The surface this binder covers, on a SnoaL-like domain-containing protein from Betaproteobacteria, is largely greasy: a helical stretch rich in leucine, edged with arginines and flanked by loops bearing aromatic rings.

Here is the target: MTLDQLICFYNDFAPDSVARFPEFYSADAYFKDPFNEVRGITAIQRIFTHMFGQVAEPRFVVTEKVVDQHGAMLVWEFYFRVRLWGKGKAQVMRGVSHLRFDAEGKVNYHRDYWDTGEELYMKLPGLGTLMRGLRRVLAA

And here is our starting minibinder, 68 residues with three helices: QSEEESEDEAIHEVGQEYFQFMDEIEEYLEENGGKDTKGAKEKFKAFYKKKMPNEDYSEAVEEFEEAL

Predicted complex (target, then binder):
Amino acid sequence: MTLDQLICFYNDFAPDSVARFPEFYSADAYFKDPFNEVRGITAIQRIFTHMFGQVAEPRFVVTEKVVDQHGAMLVWEFYFRVRLWGKGKAQVMRGVSHLRFDAEGKVNYHRDYWDTGEELYMKLPGLGTLMRGLRRVLAA
Amino acid sequence: QSEEESEDEAIHEVGQEYFQFMDEIEEYLEENGGKDTKGAKEKFKAFYKKKMPNEDYSEAVEEFEEAL
């Protein structure tokens, strides 16, 4: 498995991709993002199955990579709509995935870094205005 | 402890509460045929007022309703 094949997997990421995690990830892979920290492909698959239940029109785009002897950092944009917000606009979330690989070239470590406030909370209907108000009160 | 650490904790707590609120709204709408946006709006107004009792809620509530 090559890094370019993994990037293609991410760029084609869709609900059907969840079953394909064993092709790219070790059985005991570590995964962490701002809301989840788990080990094992089954737990990782549950995270993304839940996400696809909440979003529509998902499209993941890797825009940059930085690679060295220890692993890779993939810069990405994630485009989606939230199913609950039928009249809401399409969203984009920006982040970075830090990846490490086992001796067989499978991902055994995956950590997503993204700003929950800037990329998510500030963009949710009504919540962004609430959060700006809260920051003002707390800063005072 | 710094004010920035306290602010970050408060922001994250409200964010997580909003996700729980979103689940409540989804259930409410399903129970009411998916069409009671006025009822959902009133629930968000209550959520906002609980967090920001002395702040004008009108812009936030309108943004919430318009997205439904």

Every structure and outcome we discuss is a computer prediction, and none is measured. Mutations are always in the binder, and each mutant is built on and compared with the current lead, initially this starting design.

We begin with Glu7→Thr + Glu55→Asp. Glu7 rests on target Leu138, and Glu55 forms a salt bridge with target Arg136. Here's what the pair does: it keeps predicted affinity about unchanged. Both contacts survive, so shorter side chains seem sufficient. We keep the starting design.

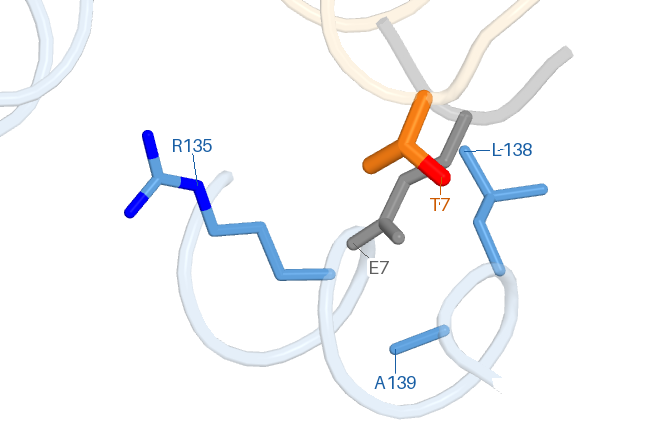
Glu7→Thr beside target Arg135, Leu138 and Ala139, with the old side chain gray, the new one orange and target residues blue. Only one of the repeated predictions is pictured each time, with dashes for its possible hydrogen bonds; a bond that most other predictions lack is treated as absent in the text.

In Ala60→Arg + Leu68→Ala, the original alanine lies against target Gly126 and Thr129, and the leucine against Trp85. What this produces is far weaker predicted binding. The binder cannot be placed reliably, perhaps because arginine lacks room, though removing the leucine may also matter.

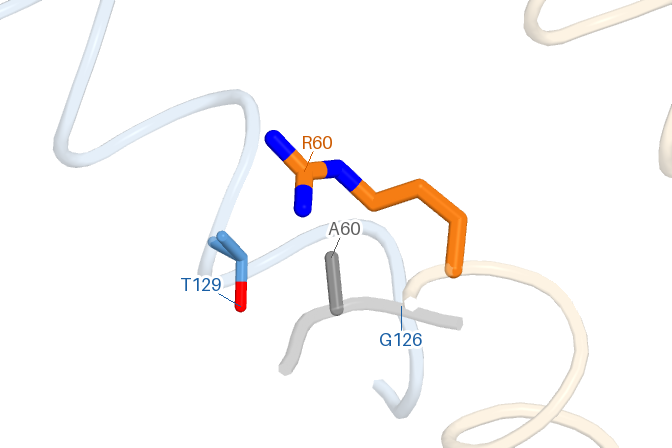
Ala60→Arg near target Gly126 and Thr129.

Now take Val14→Leu + Phe19→Leu, in helix 1. Val14 touches target Met131 and Leu134, while Phe19 meets target Phe35, Leu120, Tyr121 and Leu124. Applied to the current lead, the pair is predicted to favor binding, and we carry both forward. Leu14 additionally reaches target Leu127 and Leu130, which may outweigh Leu19's smaller footprint.

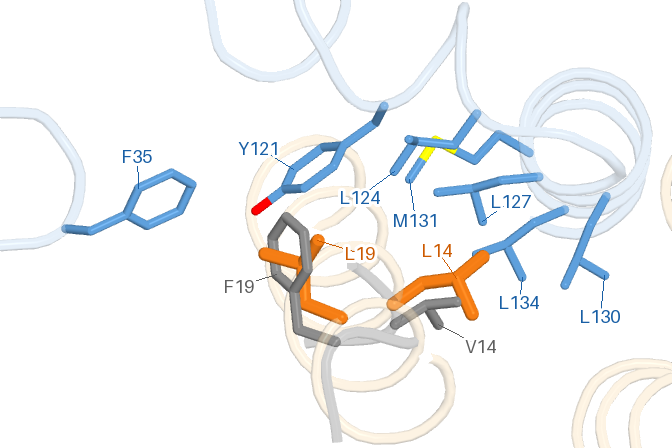
Val14→Leu + Phe19→Leu among target Phe35, Tyr121, Leu127 and Leu130.

Ala10→Ser + Leu14→Glu replaces that same Leu14, plus an alanine grazing target Leu134 and Leu138. Here's the effect: predicted affinity falls sharply. No dependable complex emerges, probably because burying a carboxylate among leucines strips its water without offering a partner.

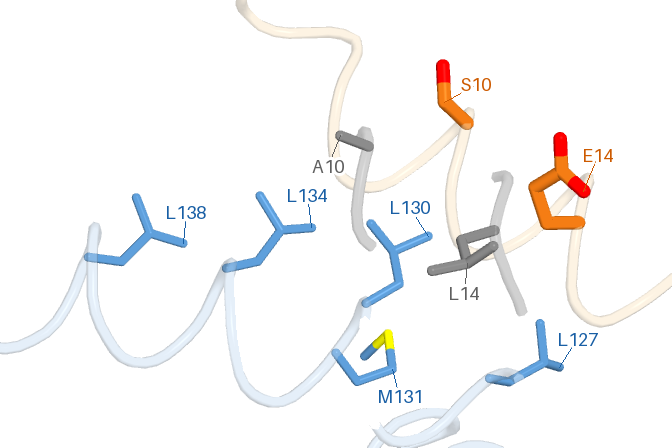
Ala10→Ser + Leu14→Glu facing target Leu130, Met131, Leu134 and Leu138.

Next is Tyr18→Val + Lys51→Tyr. Tyr18 nestles among target Trp85, Leu124 and Leu127 and hydrogen-bonds to Pro125's backbone; Lys51 skims target Leu130. What we get is much weaker modelled binding. Val18 touches target Tyr121 and Leu127, and Tyr51 stays marginal, so the missing ring and hydroxyl at 18 are the likelier cause.

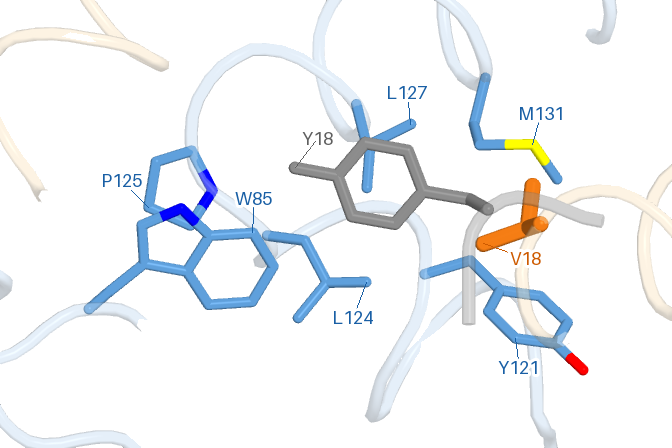
Tyr18→Val amid target Trp85, Leu124, Pro125 and Leu127.

With Leu29→Met + Phe64→Leu, we change a leucine brushing target Leu84 and a ring resting on target Trp85. In the current lead, this strongly disfavors computed binding. Met29 makes no lasting contact, while Leu64 meets target Trp85, Pro125 and Gly126. Binder residues 14, 16 and 18 lose contacts, suggesting that helix 1 shifts.

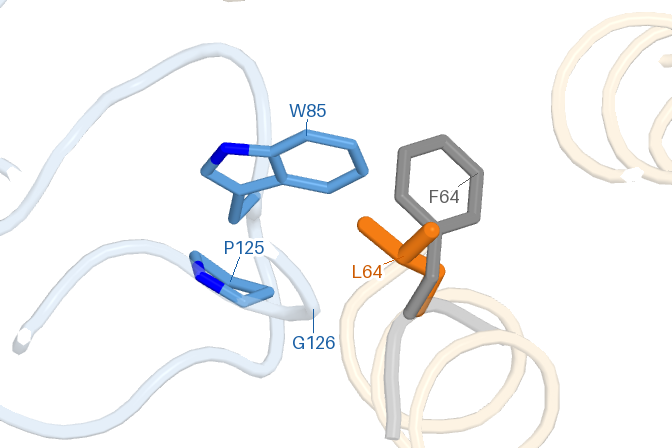
Phe64→Leu beside target Trp85, Pro125 and Gly126.

Consider Ile11→Phe + Lys38→Glu + Ala60→Gly. Ile11 contacts target Met131, Leu134 and Arg135, Lys38 is off the interface, and Ala60 meets target Gly126 and Thr129. Here's what the trio does: it leaves expected affinity about level, so the lead stands. Phe11 keeps the same partners and Gly60 loosens its contact, both apparently tolerable.

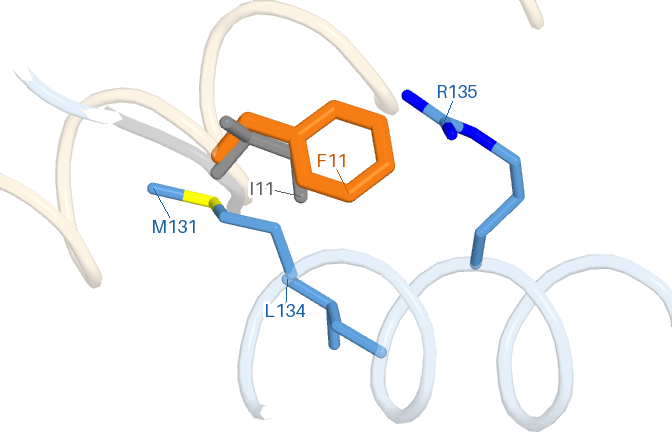
Ile11→Phe against target Met131, Leu134 and Arg135.

In Met22→Leu + Leu29→Met, Met22 spans target Leu84, Trp85 and Leu124, and Leu29 just reaches Leu84. What results is far weaker predicted binding. Leu22 misses target Leu124, and binder Tyr18 leaves Trp85. Yet both mutants containing Met29 fare badly, so position 22 may not be responsible.

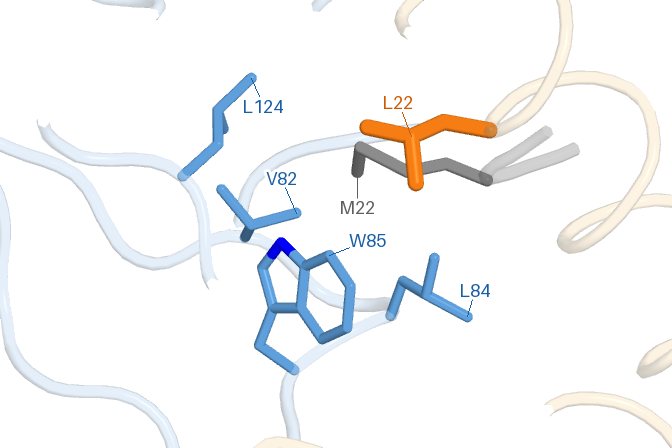
Met22→Leu near target Val82, Leu84, Trp85 and Leu124.

Ile11→Glu + Leu14→Val alters the isoleucine beside target Arg135 and the leucine within the greasy patch. Applied to the current lead, it favors modelled binding, and we adopt both. Glu11 forms a salt bridge with Arg135, Val14 retains only target Met131, and binder His12 hydrogen-bonds to target Tyr121. The polar gains plausibly repay the lost packing.

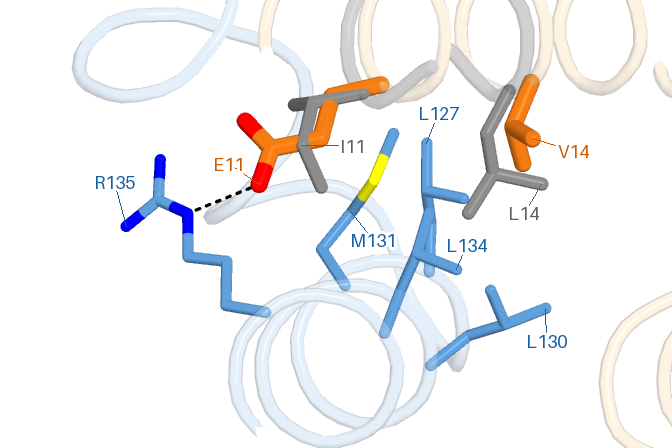
Ile11→Glu + Leu14→Val alongside target Met131, Leu134 and Arg135.

Now Glu7→Asp + Gly15→Ala. Glu7 leans on target Leu138, and Gly15 hardly reaches target Tyr121, Leu127 and Met131. Here's what happens: predicted affinity drops. Asp7 keeps its contact, while Ala15 presses on Tyr121, possibly displacing binder His12, which loses its packing there.

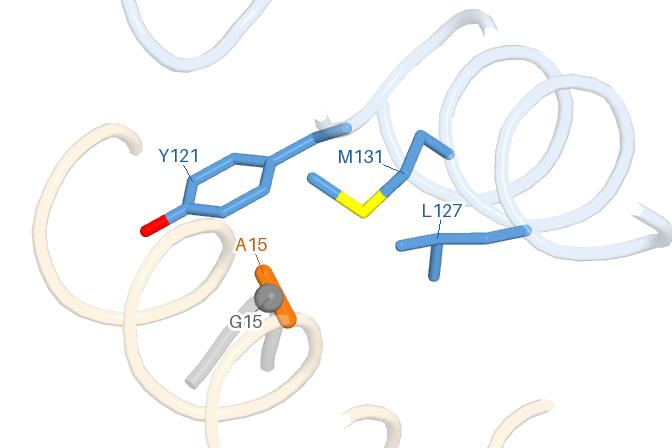
Gly15→Ala near target Tyr121, Leu127 and Met131.

Take Gln16→His + Phe47→Trp + Glu63→Ile. Gln16 grazes target Phe35 and Tyr121, Phe47 covers target Leu130, and Glu63 hydrogen-bonds to target Thr129. What this mutant produces is weaker computed binding. Trp47 keeps Leu130 and His16 stays peripheral, but Ile63 trades the hydrogen bond for contact with target Pro125, perhaps a poor exchange.

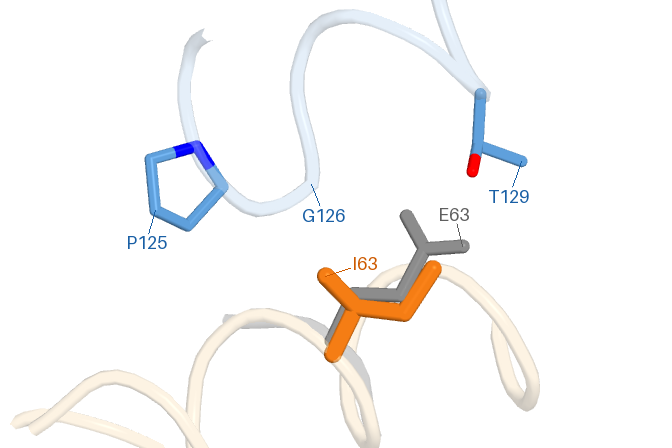
Glu63→Ile beside target Pro125, Gly126 and Thr129.

Glu11→Asp + Ala67→Arg changes the partner of target Arg135, plus an alanine tucked against target Trp85 and Pro125, its backbone hydrogen-bonded to the Trp85 loop. On the current lead, this is predicted to disfavor binding heavily. The binding arrangement becomes uncertain: arginine may crowd the loop, or aspartate may fall short.

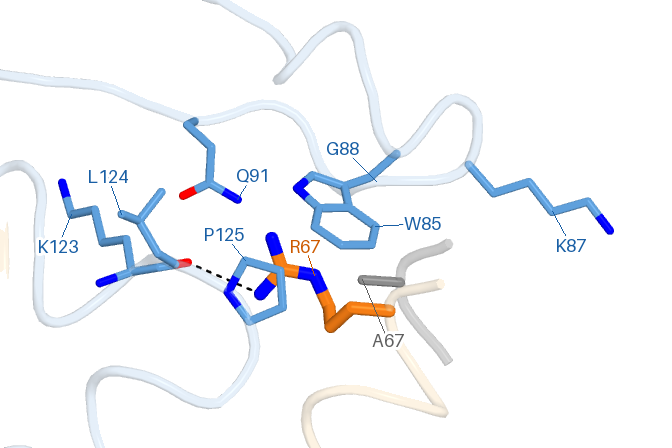
Ala67→Arg among target Trp85, Lys87, Gly88 and Pro125.

In Leu19→Val + Glu26→Gln + Ala60→Val, Leu19 touches target Phe35 and Tyr121, Glu26 skims target Leu84, and Ala60 faces target Gly126 and Thr129. Here's what it does: it greatly lowers modelled affinity. Val19 nearly loses contact, while the other two keep their neighbors. Binder Phe47 and Glu59 disengage, so Val60 may act as a wedge.

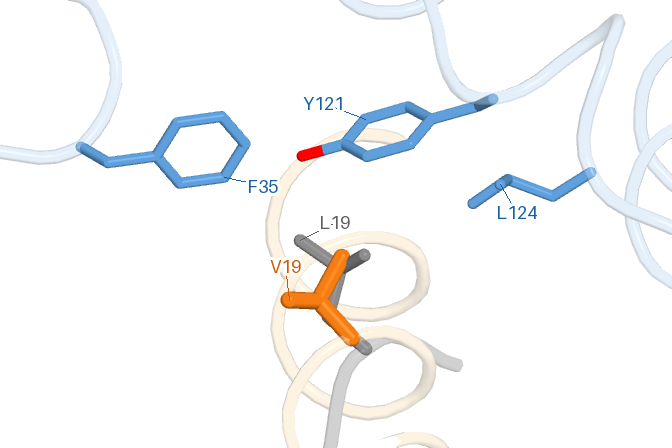
Leu19→Val facing target Phe35, Tyr121 and Leu124.

Gly15→Ala + Ala67→Ser revisits the glycine near target Tyr121 and the alanine against the Trp85 loop. What comes out is much weaker predicted binding. Ala15 again meets Tyr121 as binder His12 loses packing. Ser67 stays against the target but lacks the backbone hydrogen bonds, so both mutations may contribute.

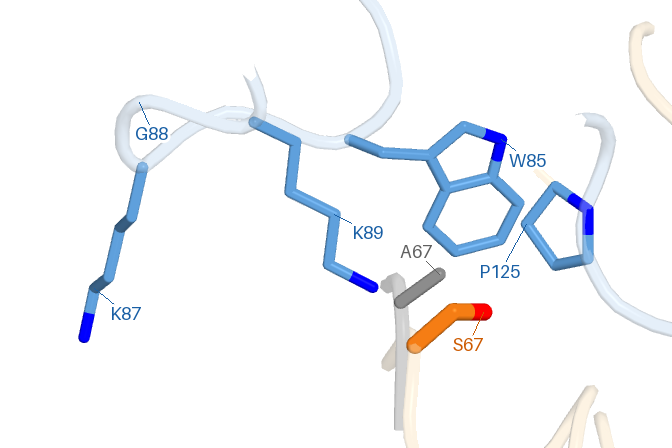
Ala67→Ser beside target Trp85, Lys87, Gly88 and Pro125.

Next, Met22→Thr + Met52→Val + Tyr57→Asn. Met22 contacts target Leu84, Trp85 and Leu124; Met52, in a loop, contacts target Leu130, Gly133 and Leu134; Tyr57 has no regular partner. Applied to the current lead, these favor predicted binding, and all three stay. The smaller residues retain those contacts except Leu124, and binder Phe44 gains Leu130, which may reflect closer seating.

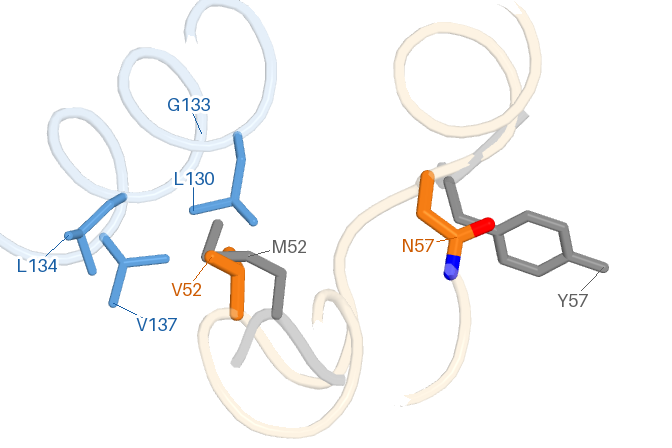
Met52→Val + Tyr57→Asn with target Leu130, Gly133, Leu134 and Val137.

Glu31→Ser + Gly34→Glu involves two binder residues away from the interface. Here's what the pair does: it lowers computed affinity. Neither replacement engages the target. Binder Tyr18 loses target Trp85, but the contacts offer no clear explanation.

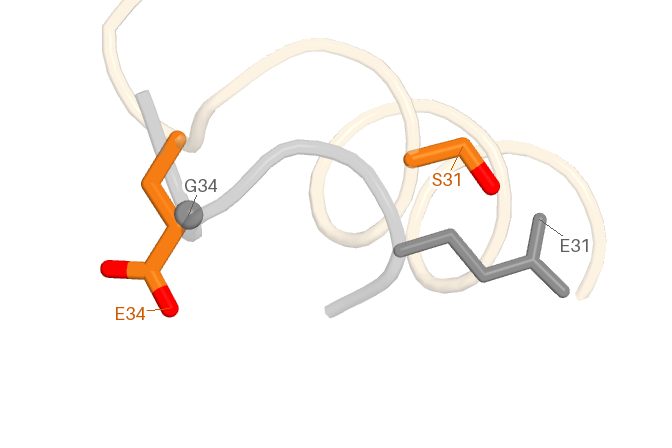
Glu31→Ser + Gly34→Glu, with no target residue near enough to draw.

In Gly15→Leu + Glu55→Gln, the glycine lightly brushes target Tyr121, Leu127 and Met131, while the glutamate pairs with target Arg136 and touches Val137. What this produces is tighter predicted binding, and a new lead. Leu15 reaches target Phe35 and Leu120, and Gln55 hydrogen-bonds to Arg136 and target Gly133's backbone. Binder Glu11 replaces His12 in bonding to Tyr121. Leucine may support an adjusted fit that alanine cannot, though Gln55 could share the credit.

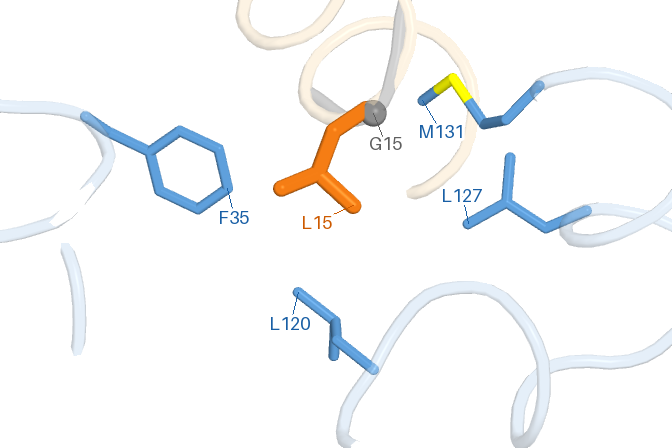
Gly15→Leu near target Phe35, Leu120, Leu127 and Met131, with the old binder overlaid on the new pose.

Ser6→Glu + Asp8→Ser + Gly34→Glu changes three residues lacking persistent target contacts. Applied to the current lead, it is roughly binding-neutral in the prediction, and is not kept. Ser8 hydrogen-bonds to target Pro34's backbone, perhaps merely replacing a bond to water.

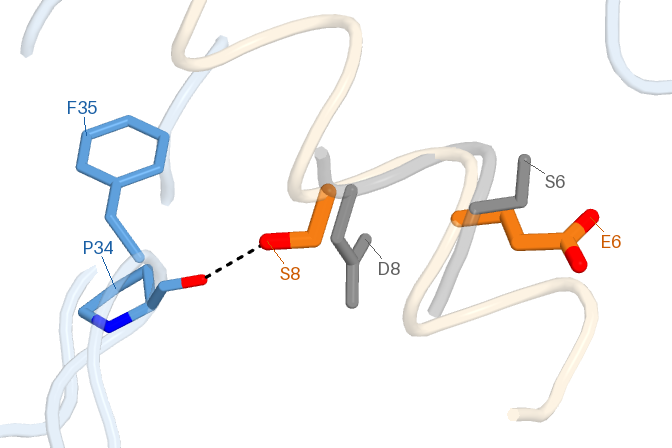
Ser6→Glu + Asp8→Ser with target Pro34 and Phe35.

So our best design carries Ile11→Glu + Gly15→Leu + Phe19→Leu + Met22→Thr + Met52→Val + Glu55→Gln + Tyr57→Asn, and is predicted to bind far better than the start, through a confidently modelled interface.

Here is its sequence: QSEEESEDEAEHEVLQEYLQFTDEIEEYLEENGGKDTKGAKEKFKAFYKKKVPNQDNSEAVEEFEEAL

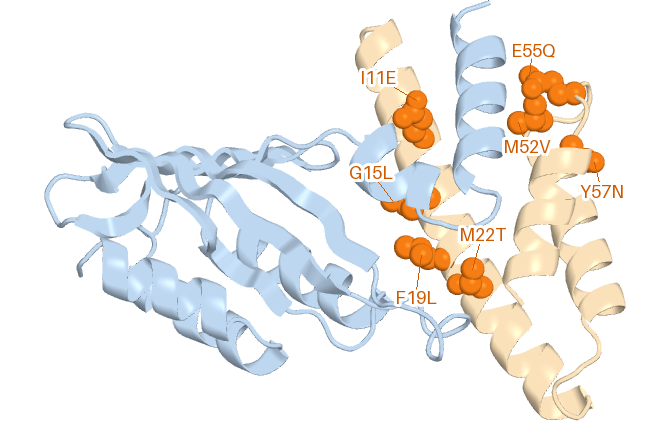
The whole final complex, target pale blue and binder pale orange, with side chains that differ from the start as orange spheres.

What does this target want? Since the mutations come in groups, single-position lessons remain inferences. On binder helix 1, the predictions favor valine or leucine at 14 against target Met131, leucine at 15 toward target Phe35, tyrosine at 18 for packing and a hydrogen bond, and leucine over valine at 19. They retain aromatic rings at binder 47 and 48 over target Leu130, and at 64 beside target Trp85. At the edge, they favor polar partners: binder Glu11 for target Arg135, and binder Gln55 for target Arg136.

They also favor small residues where helix 3 approaches closely, alanine or glycine at 60 and alanine at 67. And they steer us away from bulk at those two sites, methionine at 29, losing the tyrosine at 18, and a charge at 14 in the middle of the target's greasy patch.